# Side-chain replacements in an antibody Fv against a DUF4242 protein

The target was a DUF4242 domain-containing protein from Mycobacteriaceae.

Target sequence: MTLPLFDLPGRAERGKRAERTEWGVRWLRDYVTTKRGQITDAPNEHQAREWATHPEAQYWGFPAGYVQVVSRTIVTYTGPWDSAE

Starting Fv, numbered sequentially along each chain: VH: QVQLVQSGAEVKKPGSSVKVSCKASGGSFMVSAFSWVRQAPGQGLEWMGGIIPLPDVINYAQKFQGRVTITADESTSTAYMELSSLRSEDTAVYYCARGRNFYDESSGILYIIFRIWGQGTTVTVSS VL: QSALTQPASVSASPGQSITISCTGTSSLDIGDLYVSWYQQHPGKAPKLLIFDDSKRPSGVSHRFSGSKSGNTASLTISGLQAEDEADYYCASTDSSNVNVFGTGTKVTVL

A model of the two together, with the target as the first chain:
Amino acid sequence: MTLPLFDLPGRAERGKRAERTEWGVRWLRDYVTTKRGQITDAPNEHQAREWATHPEAQYWGFPAGYVQVVSRTIVTYTGPWDSAE
Amino acid sequence: QVQLVQSGAEVKKPGSSVKVSCKASGGSFMVSAFSWVRQAPGQGLEWMGGIIPLPDVINYAQKFQGRVTITADESTSTAYMELSSLRSEDTAVYYCARGRNFYDESSGILYIIFRIWGQGTTVTVSS
Amino acid sequence: QSALTQPASVSASPGQSITISCTGTSSLDIGDLYVSWYQQHPGKAPKLLIFDDSKRPSGVSHRFSGSKSGNTASLTISGLQAEDEADYYCASTDSSNVNVFGTGTKVTVL
């Protein structure tokens, strides 16, 4: 996006777009307080995948196939500062 | 090489609080159940409560409801138990234990089998 | 009082067998629940002996066996040895997912 730059008394600031990915697991079975279809957030991709496929999870927690790794894109648009008057 | 290492012994005054830590090594921290079990001198084992970090389930024994707070910190693989409003009868050895879970979908009961125990933390409450 | 009742003590001579009972109360019927058993030597943390009523984890002697009939679970120690002198606890989970330990049994080897 291009801003005009002709003898400006002050330059208007363009809005900004940012993206990030959030990771989690979808429950494919009921487990304690979670229900089939419920999403639990994970701190990052590595943790989400570890919960779903790590052999220790099957040993210490729930069987393989109880969760599926999911993700979503979060897009944030930050508008420019503007005069309140 | 799954281990649980607890913080050191504490001497506390009545009315204060104590926070005991339990550092886990080995295994996946977030999917494990962590429980706190205490034992007063000459007495039996008493389950206080537990946490399963995934899916963030916390249960307390009714006796301790309102006085105990159990938390977990994934970044340090550490579980915590804080007991407030201490009394002399809270003098005990406090154990953390790491469990294998078995969830019975038909009953909704989560069975926890305490396979790994910490070394215990002695808390003495005296005036 | 715990919802799981055990005898306070049991004793026998080396080489004999003993059985420790763990009986649910009216508030906790263990007939349809899984029971585990723990051994505790003085000054030490408990150690898992039996889970899922009758299964032994690796490293636990075959001299320890578990069973359940009706509202009573049992731990049997065969070929009793001096090192078996310890406290023993049964455990289970109620319908509110609250864990319960039995009252505990001191085993004495004569």

Every structure and binding effect here was computed, so each is a plausible estimate and not a measurement.

## 1. Heavy-chain Phe102

The first variant changed heavy-chain phenylalanine 102 to lysine, in CDR-H3, and the modelled interaction became much stronger. The starting design could not be placed reliably on the target, whereas this one could. Lys102 itself made no consistent contact, so the benefit may have been indirect, perhaps through the loop's shape. This variant became the parent.

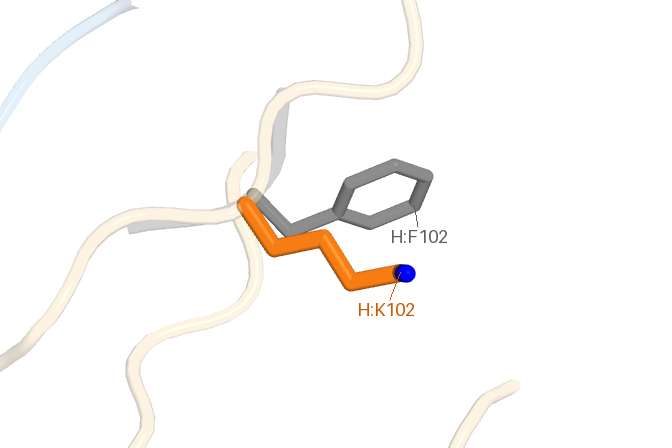
Heavy-chain phenylalanine 102 to lysine, with the old side chain gray and the new one orange; target residues, blue in other close-ups, are too distant to appear. Throughout, dashed lines are the polar contacts of just the one model drawn; some don't hold up in repeat predictions, and the text doesn't count them.

## 2. Heavy-chain Arg115

Changing heavy-chain arginine 115 to methionine, in CDR-H3, strengthened the modelled interaction. Either side chain lay against target Trp60, but uncharged, flexible methionine may have suited the indole ring better. The gain came even though heavy-chain Val2 left target Trp60 and heavy-chain Val57 left target Thr33. Met115 was carried forward with Lys102.

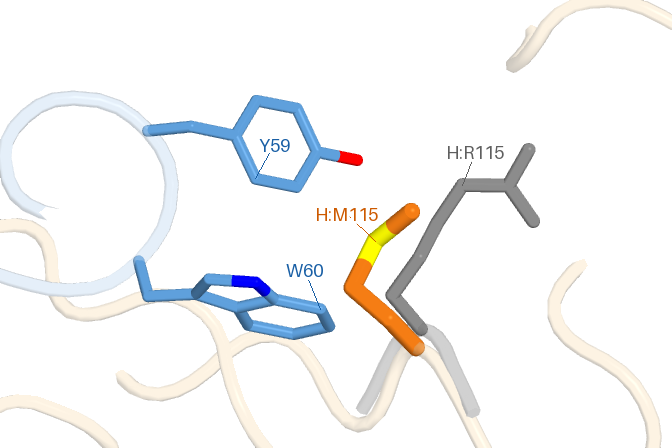
Heavy-chain arginine 115 to methionine, with target Tyr59 and Trp60.

## 3. Heavy-chain Asn101

The replacement of heavy-chain asparagine 101 to glutamate left the modelled interaction much weaker. In the parent, this CDR-H3 residue hydrogen-bonded to target Tyr31, touched Gly61 and formed a backbone-to-backbone hydrogen bond with Trp60. The variant had no reliable binding arrangement, suggesting that a negative charge fitted poorly in this aromatic patch. The parent was kept.

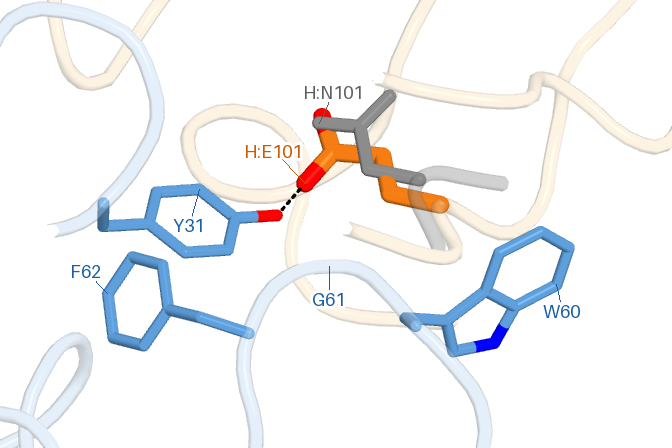
Heavy-chain asparagine 101 to glutamate, with target Tyr31, Trp60, Gly61 and Phe62.

## 4. Heavy-chain Leu54, light-chain Lys55 and Val98

This variant combined heavy-chain leucine 54 to valine (CDR-H2), light-chain lysine 55 to glutamate (CDR-L2) and light-chain valine 98 to aspartate (CDR-L3). The modelled interaction was essentially unchanged. Leu54 had nestled among target Trp27, Thr40, Trp51 and Phe62, while the shorter valine reached only Trp51. Neither light-chain position engaged the target steadily, before or after. The lost packing either mattered little or was offset, and the replacements were not adopted.

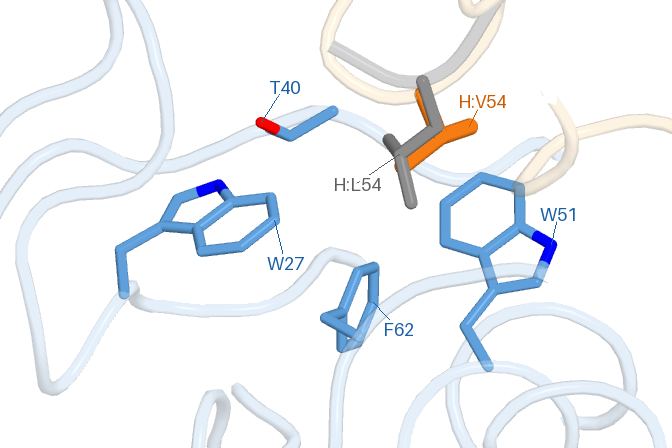
Heavy-chain leucine 54 to valine, with target Trp27, Thr40, Trp51 and Phe62.

## 5. Heavy-chain Glu105

Changing heavy-chain glutamate 105 to tryptophan, in CDR-H3, weakened the modelled interaction. The glutamate had rested against target Arg29, forming a salt bridge with it and a hydrogen bond with target Tyr66. Tryptophan found no lasting partner, and losing the charge pairing probably explained the decline. The parent stood.

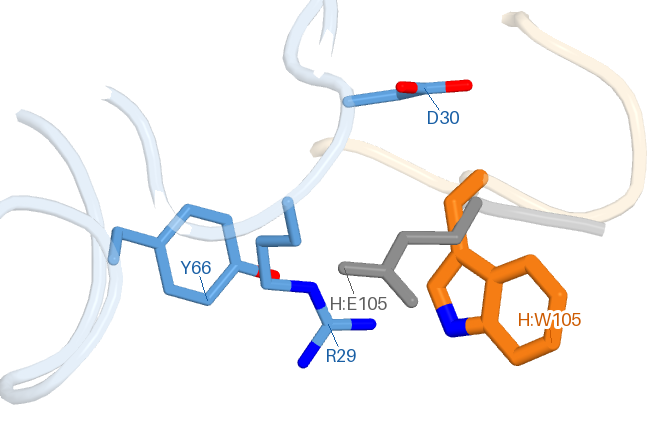
Heavy-chain glutamate 105 to tryptophan, with target Arg29, Asp30 and Tyr66.

## 6. Light-chain Leu33

After a change of light-chain leucine 33 to glycine, in CDR-L1, the modelled interaction stayed about the same. Neither residue was in regular contact with the target, which probably explained why the side chain was dispensable. The replacement was not kept.

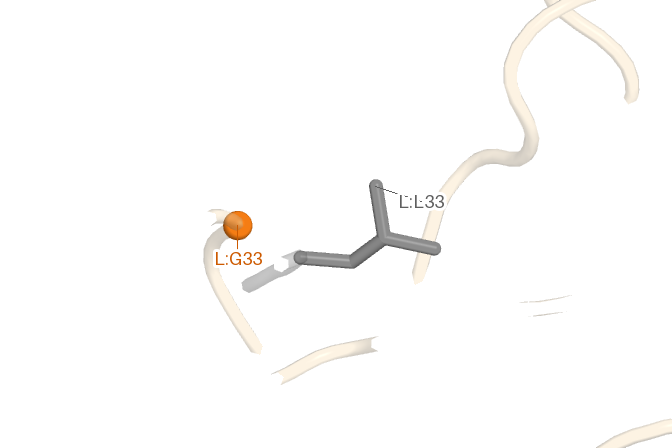
Light-chain leucine 33 to glycine, with no target residue near enough to show.

## 7. Heavy-chain Asn101, Ile112 and Met115

Three CDR-H3 replacements came together: heavy-chain asparagine 101 to histidine, isoleucine 112 to phenylalanine and methionine 115 to arginine. The modelled interaction became much weaker. His101 hydrogen-bonded to target Tyr31 and lay against Tyr31, Gly61 and Phe62, but lacked the backbone bond to Trp60. Heavy-chain position 112 stayed out of steady contact, and Arg115 met target Tyr59 instead of Trp60. Heavy-chain Ser28 also lost its hold on target Glu56 and Ala57.

Undoing the helpful Met115 plausibly contributed, but no single replacement could be blamed. The parent was retained.

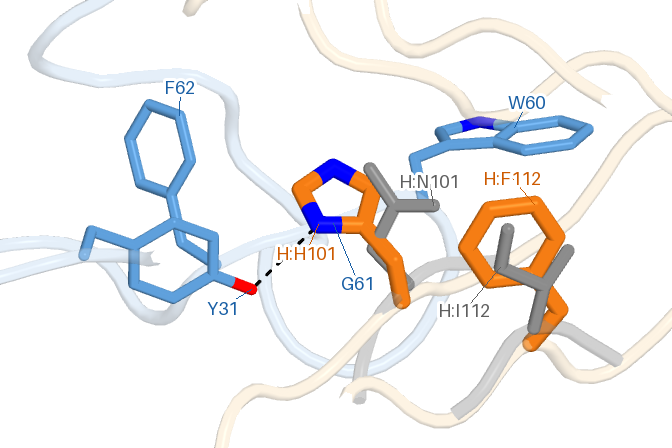
Heavy-chain asparagine 101 to histidine and isoleucine 112 to phenylalanine, with target Tyr31, Trp60, Gly61 and Phe62.

## 8. Heavy-chain Glu105

Heavy-chain glutamate 105 to leucine greatly weakened the modelled interaction, and the Fv could no longer be positioned with confidence. Like tryptophan, leucine offered no carboxylate for target Arg29 and Tyr66. Hydrophobic residues of quite different sizes had now fared poorly here, pointing to a need for charge or polarity. Glu105 stayed.

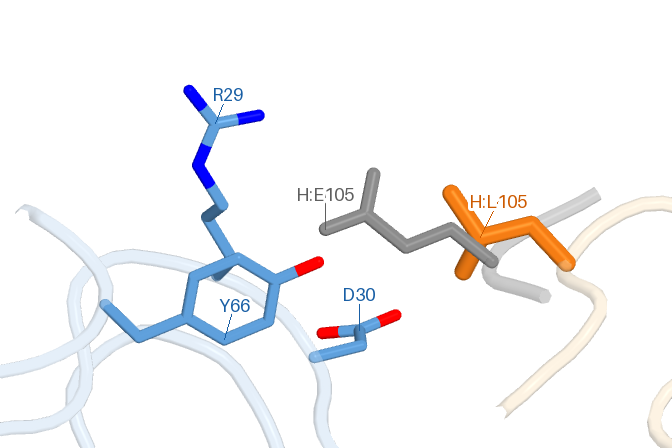
Heavy-chain glutamate 105 to leucine, overlaid on the parent's pose, with target Arg29, Asp30 and Tyr66.

## 9. Heavy-chain Arg98

At the base of CDR-H3, heavy-chain arginine 98 to valine gave a much weaker modelled interaction. Valine still touched target Trp60, as arginine had, but heavy-chain Ser28 lost target Glu56 and Ala57, and heavy-chain Val31 also lost Ala57. The long, charged arginine may therefore have helped position the neighbouring CDR-H1. It was retained.

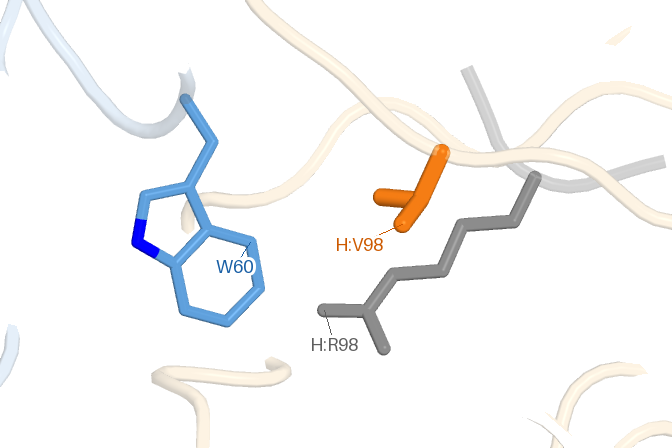
Heavy-chain arginine 98 to valine, with target Trp60.

## 10. Heavy-chain Ser32

With heavy-chain serine 32 changed to valine, in CDR-H1, the modelled interaction weakened sharply. The position still met target Trp60, yet adjacent Val31 parted from target Trp51 and Trp60, and heavy-chain Ser28 lost its hydrogen bond to the backbone of target Ala57. A bulkier, branched side chain probably kept the loop from seating closely. The variant was dropped.

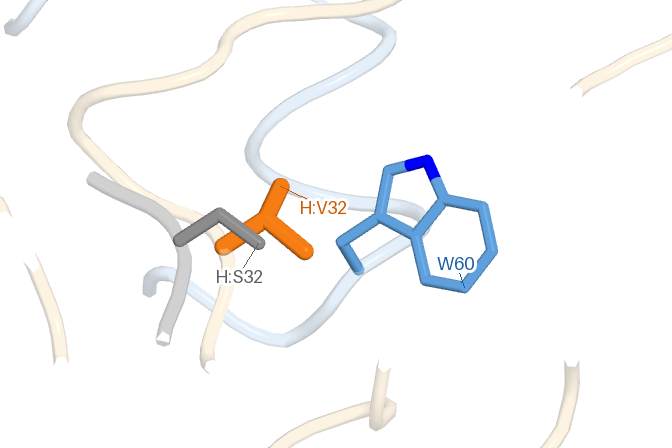
Heavy-chain serine 32 to valine, with target Trp60.

## 11. Heavy-chain Arg98

Changing heavy-chain arginine 98 to histidine made the modelled interaction much weaker. Whereas arginine had leaned on target Trp60, this variant yielded no dependable complex. Histidine and valine both lack arginine's reach and persistent positive charge, so either property could have mattered. The parent remained.

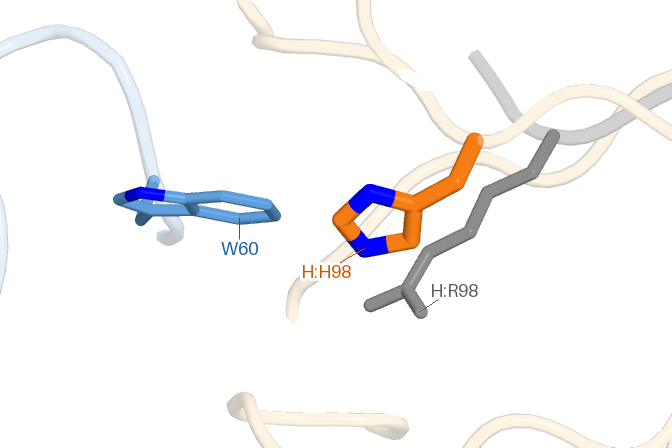
Heavy-chain arginine 98 to histidine, with target Trp60.

## 12. Heavy-chain Gly99

The next CDR-H3 replacement, heavy-chain glycine 99 to phenylalanine, weakened the modelled interaction considerably. Glycine had only grazed target Trp60, and phenylalanine made no stable contact. Heavy-chain Ser32 and Met115 also came away from Trp60, suggesting that the large ring distorted the site that held this tryptophan. Gly99 was kept.

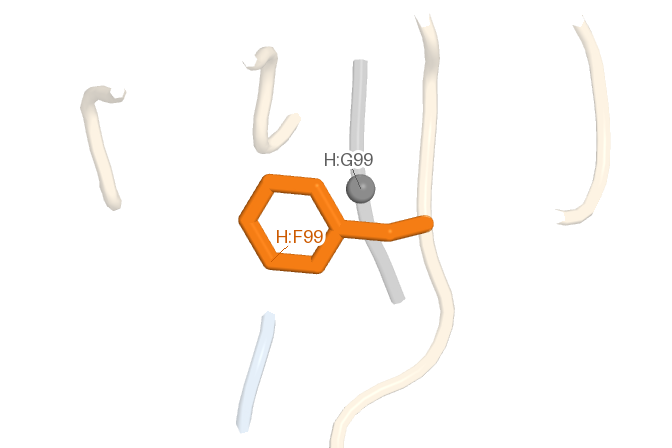
Heavy-chain glycine 99 to phenylalanine, with no target residue close enough to draw.

## 13. Heavy-chain Tyr103

Heavy-chain tyrosine 103 to histidine, in CDR-H3, left the modelled interaction roughly level. Tyrosine had lain against target Tyr31 and Val32 and hydrogen-bonded to the Val32 backbone. Histidine kept the Tyr31 contact and added packing and a hydrogen bond with target Tyr66, while heavy-chain Glu105 lost its own bond to Tyr66. The exchange apparently balanced out, and the parent was unchanged.

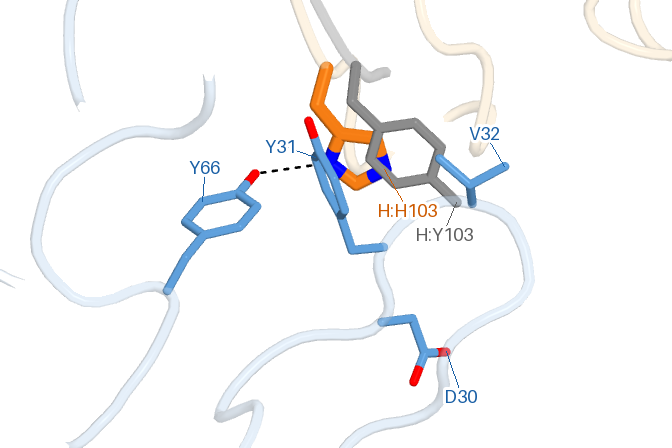
Heavy-chain tyrosine 103 to histidine, with target Asp30, Tyr31, Val32 and Tyr66.

## 14. Heavy-chain Leu54 and Asn101, light-chain Lys55

This variant combined heavy-chain leucine 54 to valine, heavy-chain asparagine 101 to histidine and light-chain lysine 55 to glutamate. The modelled interaction became stronger. Val54 kept leucine's contacts with target Thr40, Trp51 and Phe62, though not Trp27. His101 preserved the hydrogen bond to target Tyr31 and added packing against it, while giving up the backbone bond to Trp60. Light-chain Glu55 had no steady partner on the target.

Elsewhere, heavy-chain Ser28 gained a hydrogen bond to target Glu50, and heavy-chain Glu105 traded its bond to target Tyr66 for one to the Asp30 backbone. Each replacement had appeared before in a neutral or much weaker combination, so context seemed to matter, and none could take sole credit. All three entered the new parent.

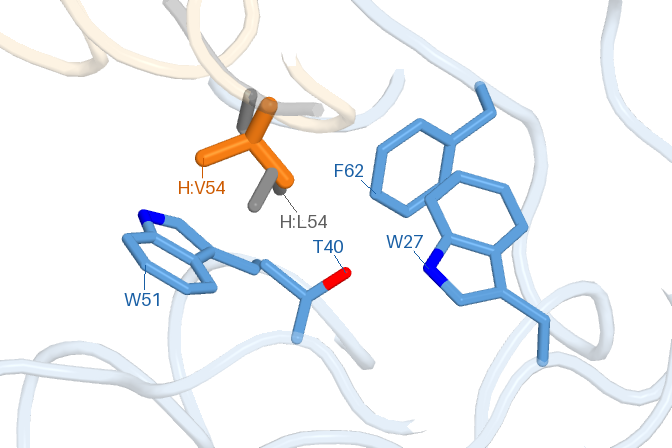
Heavy-chain leucine 54 to valine, with target Trp27, Thr40, Trp51 and Phe62.

## 15. Heavy-chain Pro55

In CDR-H2, heavy-chain proline 55 to serine produced a far weaker modelled interaction. Proline had fitted against target Trp27, Tyr31 and Thr34, with its backbone hydrogen-bonded to Thr34. Serine retained only Trp27, and heavy-chain Ser28 lost target Glu50, Glu56 and Ala57. Proline's ring probably supplied both nonpolar surface and loop rigidity, and it was kept.

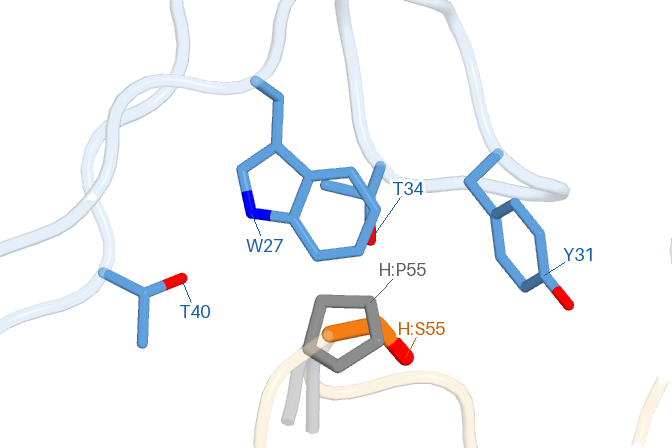
Heavy-chain proline 55 to serine, with target Trp27, Tyr31, Thr34 and Thr40.

## 16. Heavy-chain Val31

Changing heavy-chain valine 31 to glutamine, in CDR-H1, greatly weakened the modelled interaction. Glutamine still reached target Trp51, Ala57 and Phe62 but lost Gly61, and heavy-chain Ser28 lost its bond to target Glu50. These modest shifts did not fully explain the drop; burying a polar amide among nonpolar groups may have been the larger cost. The parent was retained.

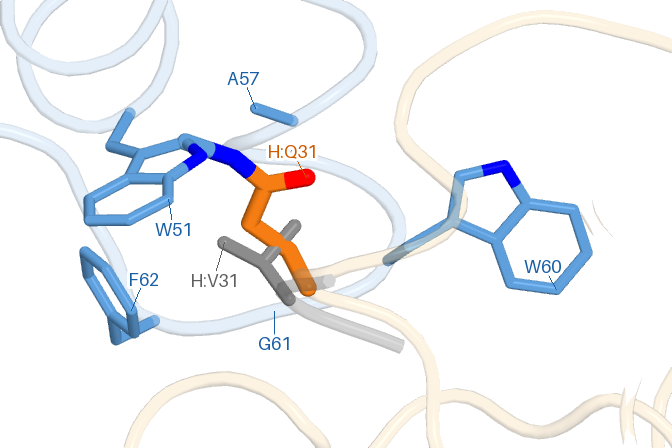
Heavy-chain valine 31 to glutamine, with target Trp51, Ala57, Trp60, Gly61 and Phe62.

## The final design and what the predictions favored

Variant 14 was the best overall, with a confidently predicted interface and a much stronger modelled interaction than the start. It carried heavy-chain Val54, His101, Lys102 and Met115, plus light-chain Glu55.

Final sequence: VH: QVQLVQSGAEVKKPGSSVKVSCKASGGSFMVSAFSWVRQAPGQGLEWMGGIIPVPDVINYAQKFQGRVTITADESTSTAYMELSSLRSEDTAVYYCARGRHKYDESSGILYIIFMIWGQGTTVTVSS VL: QSALTQPASVSASPGQSITISCTGTSSLDIGDLYVSWYQQHPGKAPKLLIFDDSERPSGVSHRFSGSKSGNTASLTISGLQAEDEADYYCASTDSSNVNVFGTGTKVTVL

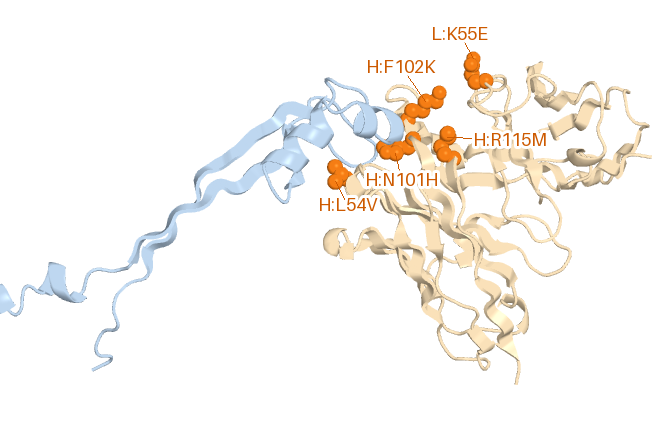
The final complex, with the target pale blue, the binder pale orange and side chains that differ from the start as orange spheres.

The predictions favored an interface carried by the heavy chain and built around the target's aromatic residues. Target Trp60 was surrounded by heavy-chain Ser32, Arg98, Arg100, Met115 and Ile116. There, the preferred heavy-chain choices were small residues at 32 and 99, arginine at 98 and methionine at 115. The target's Trp27, Trp51 and Phe62 patch suited compact nonpolar residues, namely heavy-chain Val31, Pro55 and either valine or leucine at 54.

Along target Arg29 to Val32, the predictions favored a neutral hydrogen-bonding residue at heavy-chain 101, tyrosine or histidine at 103 and glutamate at 105. Lysine was strongly preferred to phenylalanine at 102 despite making no steady contact. The heavy-chain changes to avoid were added bulk at 32 or 99, shorter residues at 98, polar residues at 31 or 55, a negative charge at 101 and hydrophobic residues at 105.